# Fitting a minibinder to a bacterial DUF3102 protein

The surface covered by the binder was a broad, mostly helical face of a bacterial DUF3102 domain-containing protein. It carried many arginines and lysines, whose side chains offer both a positive tip and a hydrocarbon stem. All structures and outcomes here came from computational prediction, and no binding was measured in the laboratory.

Target sequence, possibly one domain of the full protein: MEQTNKSKGSQHIEQLMQQLPPESERYQALATAKQFKSSWVELGEWLARISNSKQFSEWGFTSFEDYCTREIRIRRQTAEKLLLAFRFLERREPGLLERKAGHPLPDYRSVDLLRQADEEKHFSMAEYGELRQSVIEGESSHPSVAKQFRDMNHSHQPDQKTLHQYRNALMSAKRLSTSLQEIPDVPHGLSEAVEQLVGFLEEKQETRDAGHRTRNAGRGTRDAET

Starting binder, 86 residues: DIFGRLAGLDEDELADLRELLMEVFDFGFFDEASARLVDEIIRIVSSGPENASEQVNALLQRRYDAGDMDQDQVEEILETLEHWAQ

The two are predicted to dock like this:
């Protein structure tokens, strides 16, 4: 409702811009900062150019990361995502860079997830297509895209999701076991059962890590035995 | 509580969640107050109190009322936490 109004920081930028000539450098810097919150591509392009040319060395920085954190004042992870997302659009989605005004680009973080799906996680064409639909056509929020990416990555590697579930159960059981040891009137049989559960989960997780899965899933060994 | 499952996240998952929350703030421009807010949110959800969502909402509301966050930032943090709690 009323909370749909802009933050004080956003209002401050707009108030300053109203008082400045549009041709002034101060106006242009504020306009660029405002546009930067809405469009990240120009910074990503500059960072890619500076990284490639290594101009940061002439400015006294020992690395691109050092330049980004000390002069631009953005976190290393953000600078990397901006740069990689821009390069990805140039390579895989050049039509997005050619879009007319009024068609905002997707969030750079969501574009970086598309890049990871393609270059690092090796999603299938179908998986990539679904994620792309959400990011580019559906204009889904970054939290929604991140959840979709996380779920697809777990689904692509179901053994990893199962291992994660056992790890979580193990950590919860260990915390419970420790807490019960400090409660003097817990029946011994119950505290012992929890300790046995911890042992079971430890053995189950170790067995799955050691290759129990390779014996089950249509492997050569499986074909020869069970 | 809708954030209850976040208490089950391991260290690697909490680090990933922390990074997502940090990314809400101004294209990753570092701000010590924002980093402390994110760390406090992580502490709350990882400790798993019965009223975790109420505590997080109170933190965000204070920042919003002070003009230190806008509505989009508040909503993104909450949406991220909700998705991770599913």
């Amino acid at each position: 409702m009323e909370q749909t109004n802009k933050s004080k920081g956003s209002q401050h930028i707009e108030q300053l811009m109203q008082q400045l000539p549009p041709e002034s450098e101060r106006y242009q810097a504020l306009a660029t900062a405002k546009q930067f919150k809405s469009s990240w591509v120009e910074l990503g392009e500059w960072l890619a150019r500076i990284s490639n040319s290594k101009q940061f060395s002439e400015w006294g920085f020992t690395s691109f990361e050092d330049y980004c954190t000390r002069e631009i004042r953005i976190r290393r992870q953000t600078a990397e995502k901006l740069l990689l997302a821009f390069r990805f659009l140039e390579r895989r989605e050049p039509g997005l860079l050619e879009r007319k005004a009024g068609h905002p680009l997707p969030d750079y973080r969501s574009v970086d997830l598309l890049r990871q799906a393609d270059e690092e996680k090796h999603f299938s064409m179908a998986e990539y297509g679904e994620l792309r639909q959400s990011v580019i056509e559906g204009e889904s929020s970054h939290p929604s895209v991140a959840k979709q990416f996380r779920d697809m990555n777990h689904s692509h590697q179901p053994d990893q999701k199962t291992l994660h579930q056992y790890r979580n159960a193990l950590m919860s059981a260990k915390r419970l076991s420790t807490s019960l040891q400090e409660i003097p009137d817990v029946p011994h049989g119950l505290s012992e059962a929890v300790e046995q559960l911890v042992g079971f989960l430890e053995e189950k997780q170790e067995t799955r890590d050691a290759g129990h899965r390779t014996r089950n899933a249509g492997r050569g060994t499986r074909d020869a035995e069970t | 509580d809708i954030f209850g499952r976040l208490a089950g996240l391991d260290e690697d998952e909490l680090a990933d969640l922390r990074e997502l929350l940090m990314e809400v703030f101004d294209f990753g421009f570092f701000d010590e107050a924002s980093a402390r807010l994110v760390d406090e949110i992580i502490r709350i959800v990882s400790s798993g109190p019965e009223n975790a969502s109420e505590q997080v909402n109170a933190l965000l509301q204070r920042r919003y009322d002070a003009g230190d966050m806008d509505q989009d930032q508040v909503e993104e943090i909450l949406e991220t936490l909700e998705h991770w709690a599913q």

At the start, the binder's second helix and the following loop lay across the target's F36, R75, K81 and Y108. Its last helix ran past the target's R109, P143 and R150, and a loop near its N-terminus reached the target's R167. A script chose the edits, and each trial was made from and compared with the best design so far, the incumbent.

## 1. E13Y + E23D + Q71E

The binder's E13 formed a salt bridge with target R150 and a hydrogen bond with target H164. Its E23 paired with target K81 and lay against R109, while its Q71 only grazed target N5.

The variant came out behind in the prediction and could not be placed reliably on the target. Removing one carboxylate and shortening another may have disrupted both salt bridges, but the edits could not be judged separately.

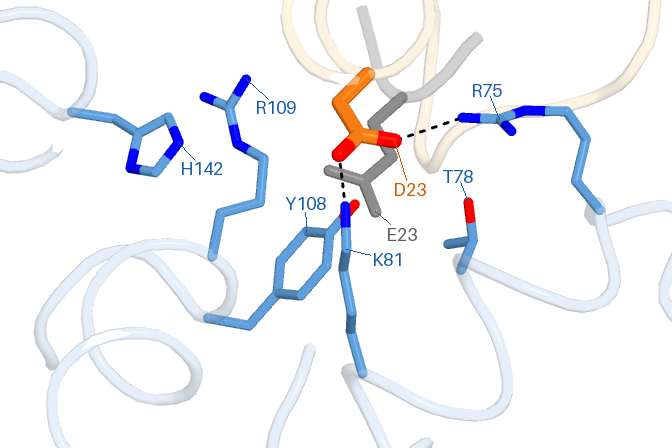
E23→D near target R75, K81 and R109, with the old side chain gray, the new one orange and target residues blue. Dashes in these pictures mark polar contacts in a single prediction; only those that persist from model to model count as bonds in the text.

## 2. E13D + E79Y + W84F

This trial shortened the binder's E13, the partner of target R150, and altered the last helix. There E79 hydrogen-bonded to target S141 and rested on P143, and W84 lay against target R150.

The modelled interface deteriorated sharply, leaving no dependable binding arrangement. Two edits affected partners of R150, a possible cause, though the lost carboxylate at 79 could also have mattered.

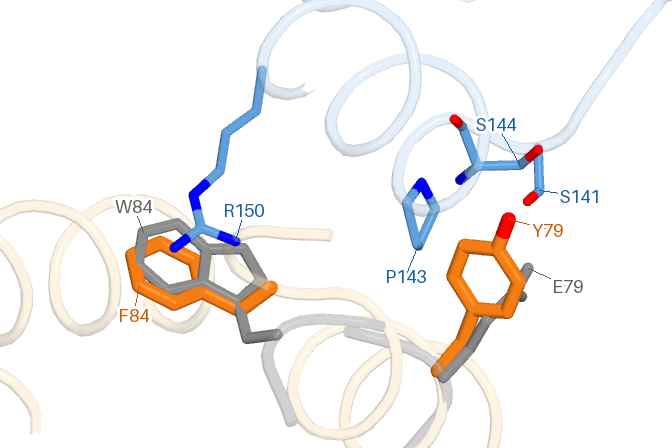
E79→Y and W84→F with target S141, P143, S144 and R150.

## 3. Y64M

Y64, in the binder's fourth helix, only brushed the target's N5.

Predicted binding stayed about the same. The methionine found no lasting partner, and the binder's E13 stopped resting against target H164. The aromatic ring apparently contributed little, and the edit was not kept.

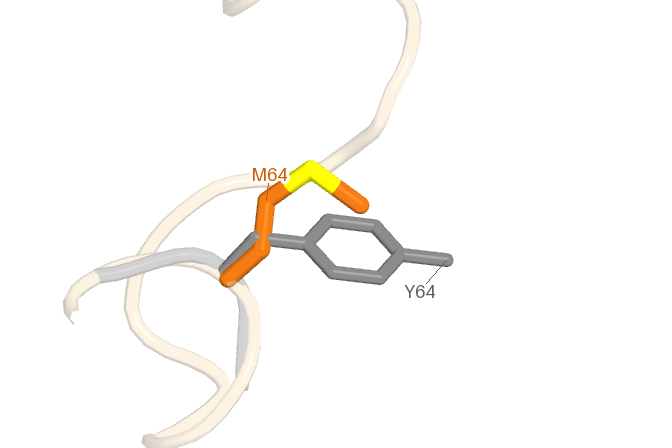
Y64→M, with no target residue near enough to draw.

## 4. W84Y

The binder's W84, which lay against target R150, was now changed alone.

The edit was predicted to impair binding greatly, and no trustworthy complex emerged. Tryptophan offers arginine a broad, electron-rich face, which a single ring may have been too small to replace. The phenylalanine in trial 2 fitted the same reading.

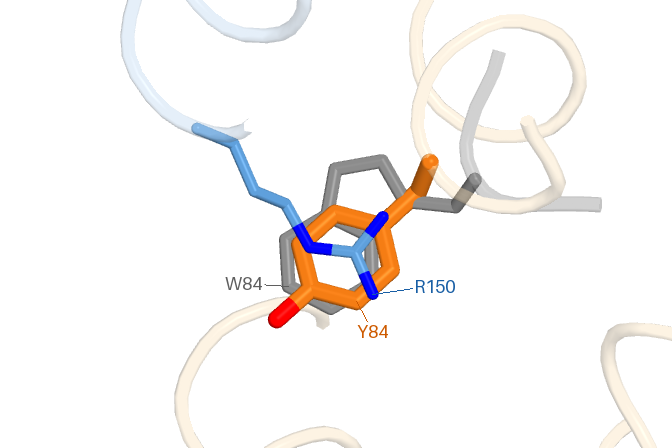
W84→Y beside target R150.

## 5. D70L

D70 sat in a binder loop, in marginal contact with target K37.

The variant came out level in the prediction and was set aside. The leucine had no consistent contact with the target, although the binder's D26 gained a hydrogen bond to target Y108. Position 70 was probably too peripheral for its charge to matter.

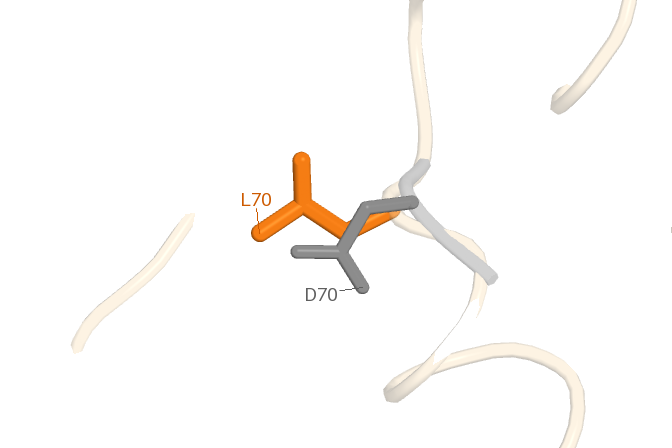
D70→L, with no target residue within drawing range.

## 6. I2T + D16L + D72E

None of these binder residues held a persistent contact with the target. I2 lay at the N-terminus, D16 in the second helix and D72 in the last.

The variant fell far behind in the prediction, and its position on the target was uncertain. The contacts did not explain this, although an effect on the binder's own fold was possible.

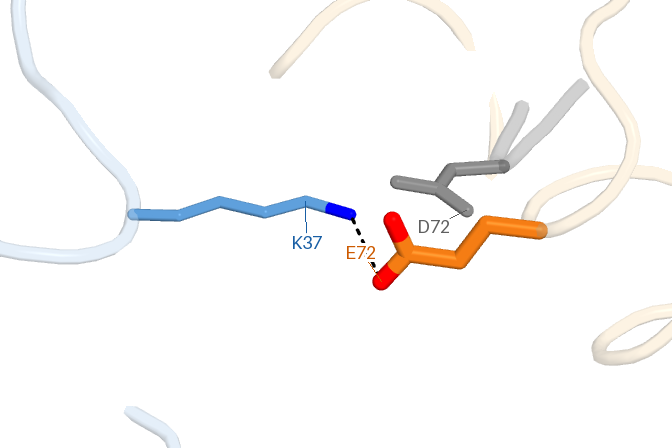
D72→E near target K37.

## 7. E13D + F27V + E79D

The binder's F27, in the loop after the second helix, nestled against target F36, K37 and Y108. Its E13 and E79 reached target R150 and S141, respectively.

Together the edits were predicted to impair binding, and the complex was poorly defined. Aspartate keeps glutamate's charge but has less reach, while valine covers less surface than phenylalanine. Any of these changes could have been responsible.

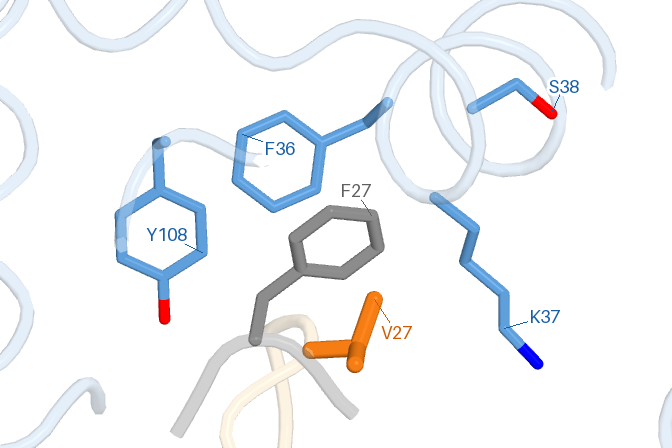
F27→V with target F36, K37, S38 and Y108.

## 8. T80V

T80, in the binder's last helix, made only glancing contact with target P143.

The modelled interface deteriorated, with no reliable placement of the binder. Valine is about the size of threonine but lacks its hydroxyl. So faint a contact did not explain why that mattered.

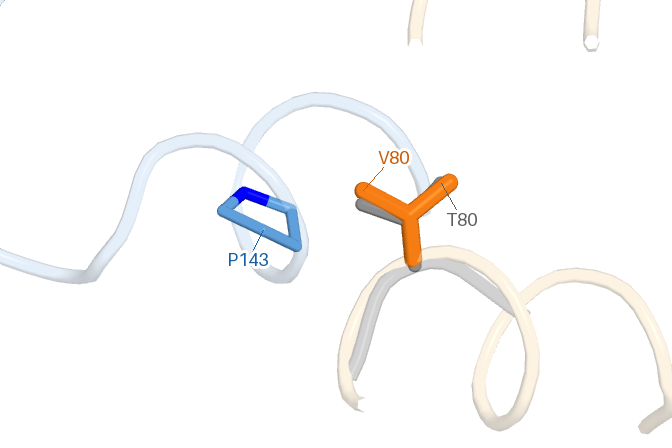
T80→V next to target P143.

## 9. E13N

The binder's E13, bridged to target R150 and hydrogen-bonded to H164, was replaced by a shorter, neutral amide.

The prediction was essentially unchanged, and the incumbent stayed. The asparagine hydrogen-bonded to R150, the binder shifted, and its D10 lost a salt bridge to target R167. A charge at 13 therefore seemed dispensable, which cautioned against blaming the earlier losses on that salt bridge alone.

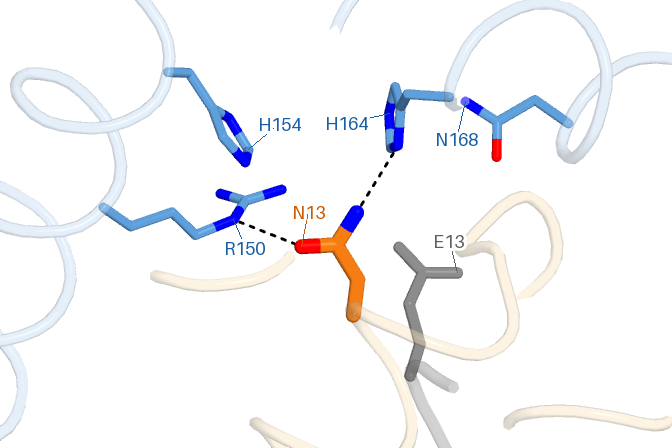
E13→N among target R150, H154, H164 and N168.

## 10. F27Q + A66S

The binder's F27 lay against target F36, K37 and Y108, whereas its A66, in the fourth helix, had no regular partner.

The variant came out neither ahead nor behind in the prediction and was not adopted. The glutamine hydrogen-bonded to target D107, and the serine stayed unengaged. The binder moved, and its F30 gained a backbone-to-backbone hydrogen bond with target R73. These polar contacts may have compensated for the missing ring.

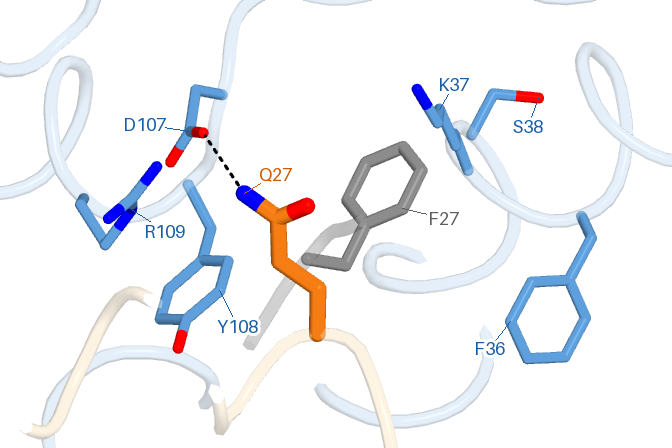
F27→Q near target F36, K37, D107 and Y108.

## 11. D10L

D10, in the loop between the binder's first two helices, leaned on target R167 and formed a salt bridge with it.

This edit was predicted to improve binding, and the variant became the incumbent. The binder settled into a different position, with L10 against target H164. An exposed salt bridge competes with water and can be worth little, so covering part of the target's helix with a nonpolar side chain was plausibly the better bargain.

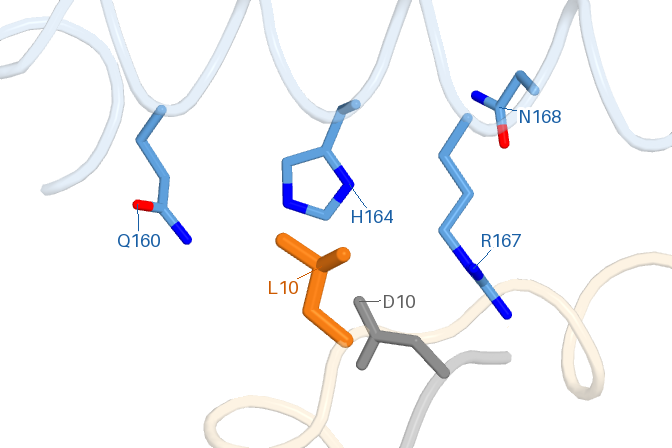
D10→L with target Q160, H164, R167 and N168.

## 12. G8Y

G8, in the binder's first helix, had no side chain and scarcely reached target R167 and M171.

The modelled interface was about as good as before, and the edit was not retained. Yet the tyrosine spread over target R167, L170, M171 and K174 and hydrogen-bonded to K174. The binder's E13 gained a salt bridge to R167, and its R5 met target M171. However, R5 also approached the positive target R175, and that repulsion may have offset the gains.

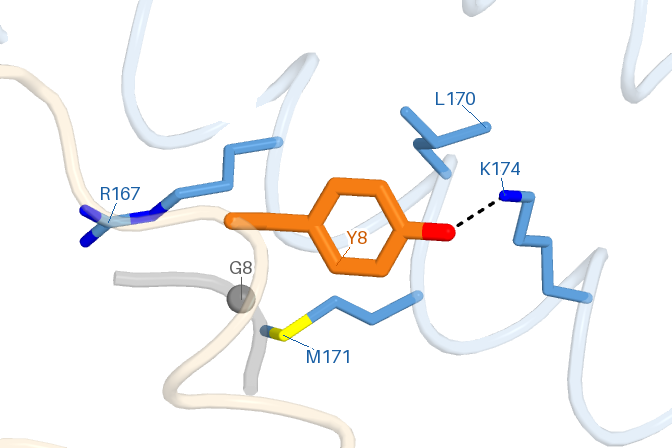
G8→Y with target R167, L170, M171 and K174.

## 13. D16Q

D16, in the binder's second helix, had no stable contact with the target.

Predicted binding held steady, so the incumbent remained. The glutamine was equally unengaged, suggesting that this position did not need a charge.

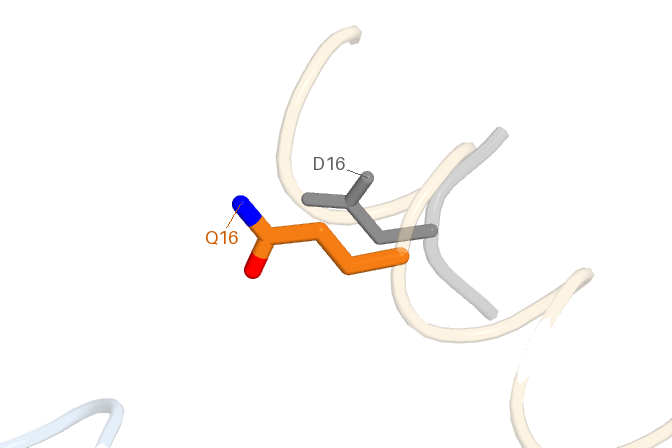
D16→Q, with no target residue close enough to show.

## 14. E23M

The binder's E23, in the second helix, formed a salt bridge with target K81 and rested against R109.

The variant came out far behind in the prediction, without a credible bound arrangement. Methionine has similar length but no charge, so the carboxylate was probably what this basic patch required. If E23→D contributed to the loss in trial 1, reach mattered too.

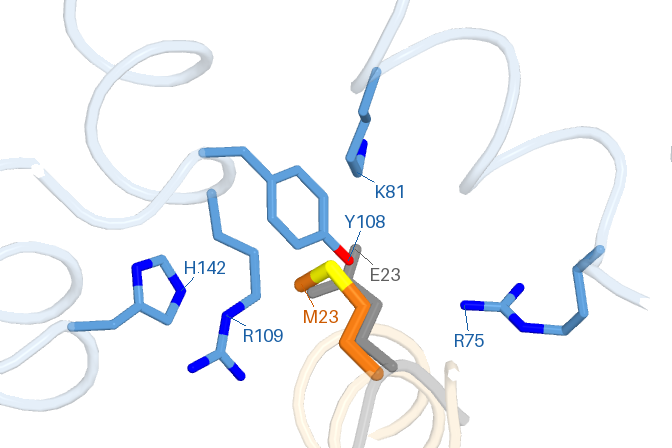
E23→M among target R75, K81, Y108 and R109.

## 15. G8Y + E11R + L20E

The binder's G8 again lay just within reach of target R167 and M171. Its loop residue E11 had no fixed partner, and its L20, in the second helix, touched target A146.

The modelled interface improved, and all three edits entered the incumbent. Y8 covered target R167, L170, M171 and K174, with a backbone hydrogen bond to R167. E20 formed a salt bridge with target R150, while R11 sat near the like-charged target R213. As the binder shifted, its E13 left target H164 and paired with R167, and its R5 hydrogen-bonded to target N168 and lay against M171.

Since G8→Y alone had been neutral, the gain presumably needed at least one companion edit. The new bridge to R150 was a plausible contributor but was never isolated.

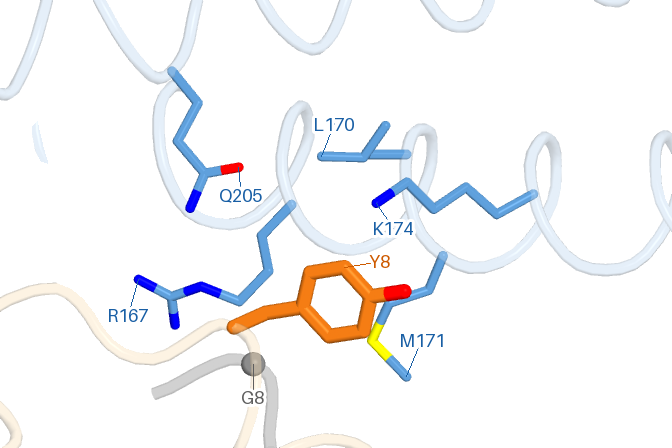
G8→Y with target R167, L170, M171, K174 and Q205.

## 16. E23R + E76F

Both binder glutamates faced the same basic region. E23 paired with target K81 and touched R109, while E76, in the last helix, paired with target R109 and touched P143.

The pair was predicted to impair binding severely, and the model settled on no convincing complex. Both salt-bridging acids were gone, and a positive charge had been added where K81 lay. This agreed with trial 14 but left the separate cost of E76→F unknown.

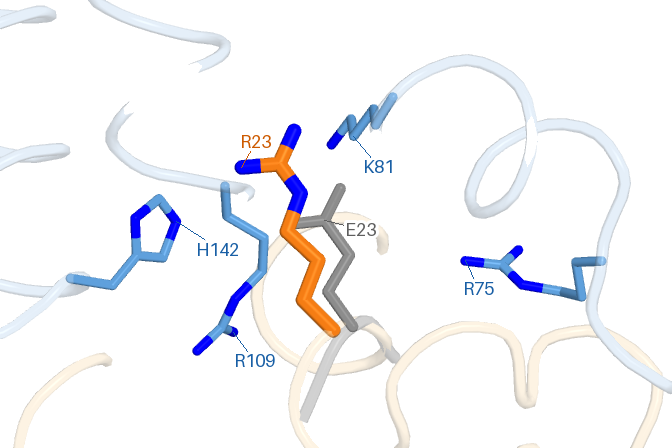
E23→R near target R75, K81, R109 and H142.

## 17. F27G + H83L

The binder's F27 by now lay against target K37, W40, L82 and Y108. Its H83, in the last helix, rested on target P143, S144 and K147.

The variant came out ahead in the prediction and replaced the incumbent. G27 only skimmed target F36, while L83 kept the histidine's partners. Elsewhere, the binder's D12 gained a hydrogen bond to target H212, and its Q86 came against target K147. Leucine may have better suited the proline ring and lysine stem, or glycine may have let the loop relax. Neither edit was tested alone.

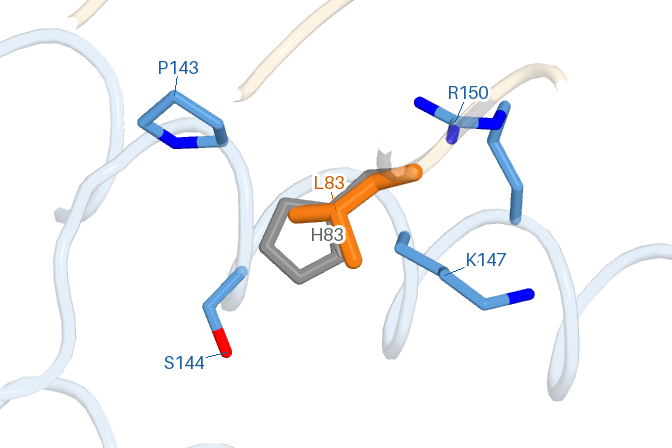
H83→L with target P143, S144, K147 and R150.

## 18. E13Y + F29W + E76L

The binder's E13 now paired with target R167, and its E76 paired with target R109 and touched P143. Its loop residue F29 fitted against target I13, A33 and R73.

The modelled interface deteriorated greatly, and the binder could not be positioned with confidence. The loss of two salt-bridging acids, crowding by the larger tryptophan, or both could have accounted for it.

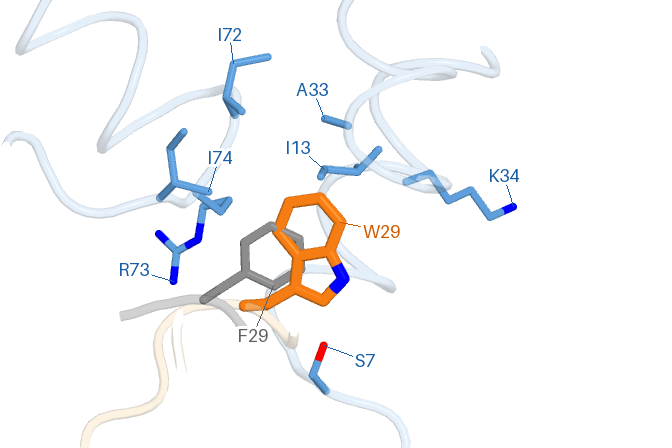
F29→W near target I13, A33, K34 and R73.

## What the predictions favor against this target

The best design came from trial 17 and carried G8→Y + D10→L + E11→R + L20→E + F27→G + H83→L. It came out far ahead of the start in the prediction, with a confidently modelled interface.

Final binder: DIFGRLAYLLRDELADLREELMEVFDGGFFDEASARLVDEIIRIVSSGPENASEQVNALLQRRYDAGDMDQDQVEEILETLELWAQ

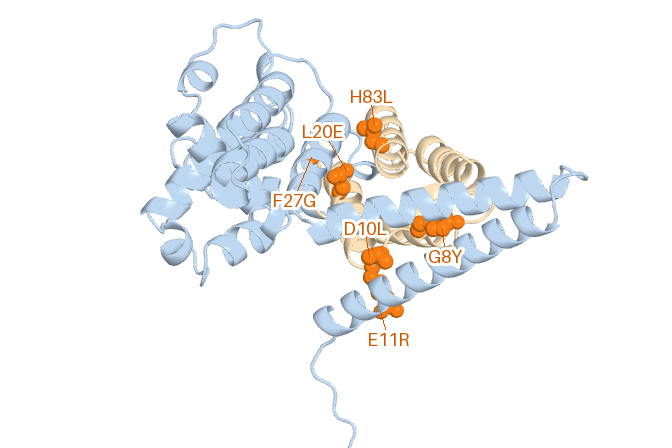
The final complex, with the target pale blue, the binder pale orange and side chains that differ from the start as orange spheres.

The predictions favor acids facing the target's basic residues. The clearest case is the binder's E23 opposite target K81. The binder's E19 and D26 at target R75, E20 at R150, E76 at R109 and E13 at R167 extend the pattern, as does E79 hydrogen-bonding to target S141. These were not individually shown to be necessary, and asparagine was tolerated at 13 in the starting design.

The predictions also favor nonpolar cover between the charges. The best-supported binder residues are W84 against target R150 and L10, which ended up against target L163, D209 and H212. The binder's Y8 over target L170 and M171 and its L83 on target P143 helped, if at all, only as parts of combinations. Its F29 and F30 cover the region around target R73 and R75, whereas position 27 needs no ring.

The changes to avoid are removing or reversing the charge at binder position 23, shrinking the ring system at 84 and putting valine at 80. Extra contacts alone did not ensure a predicted gain, and single edits at the peripheral binder positions 16, 64 and 70 offered none.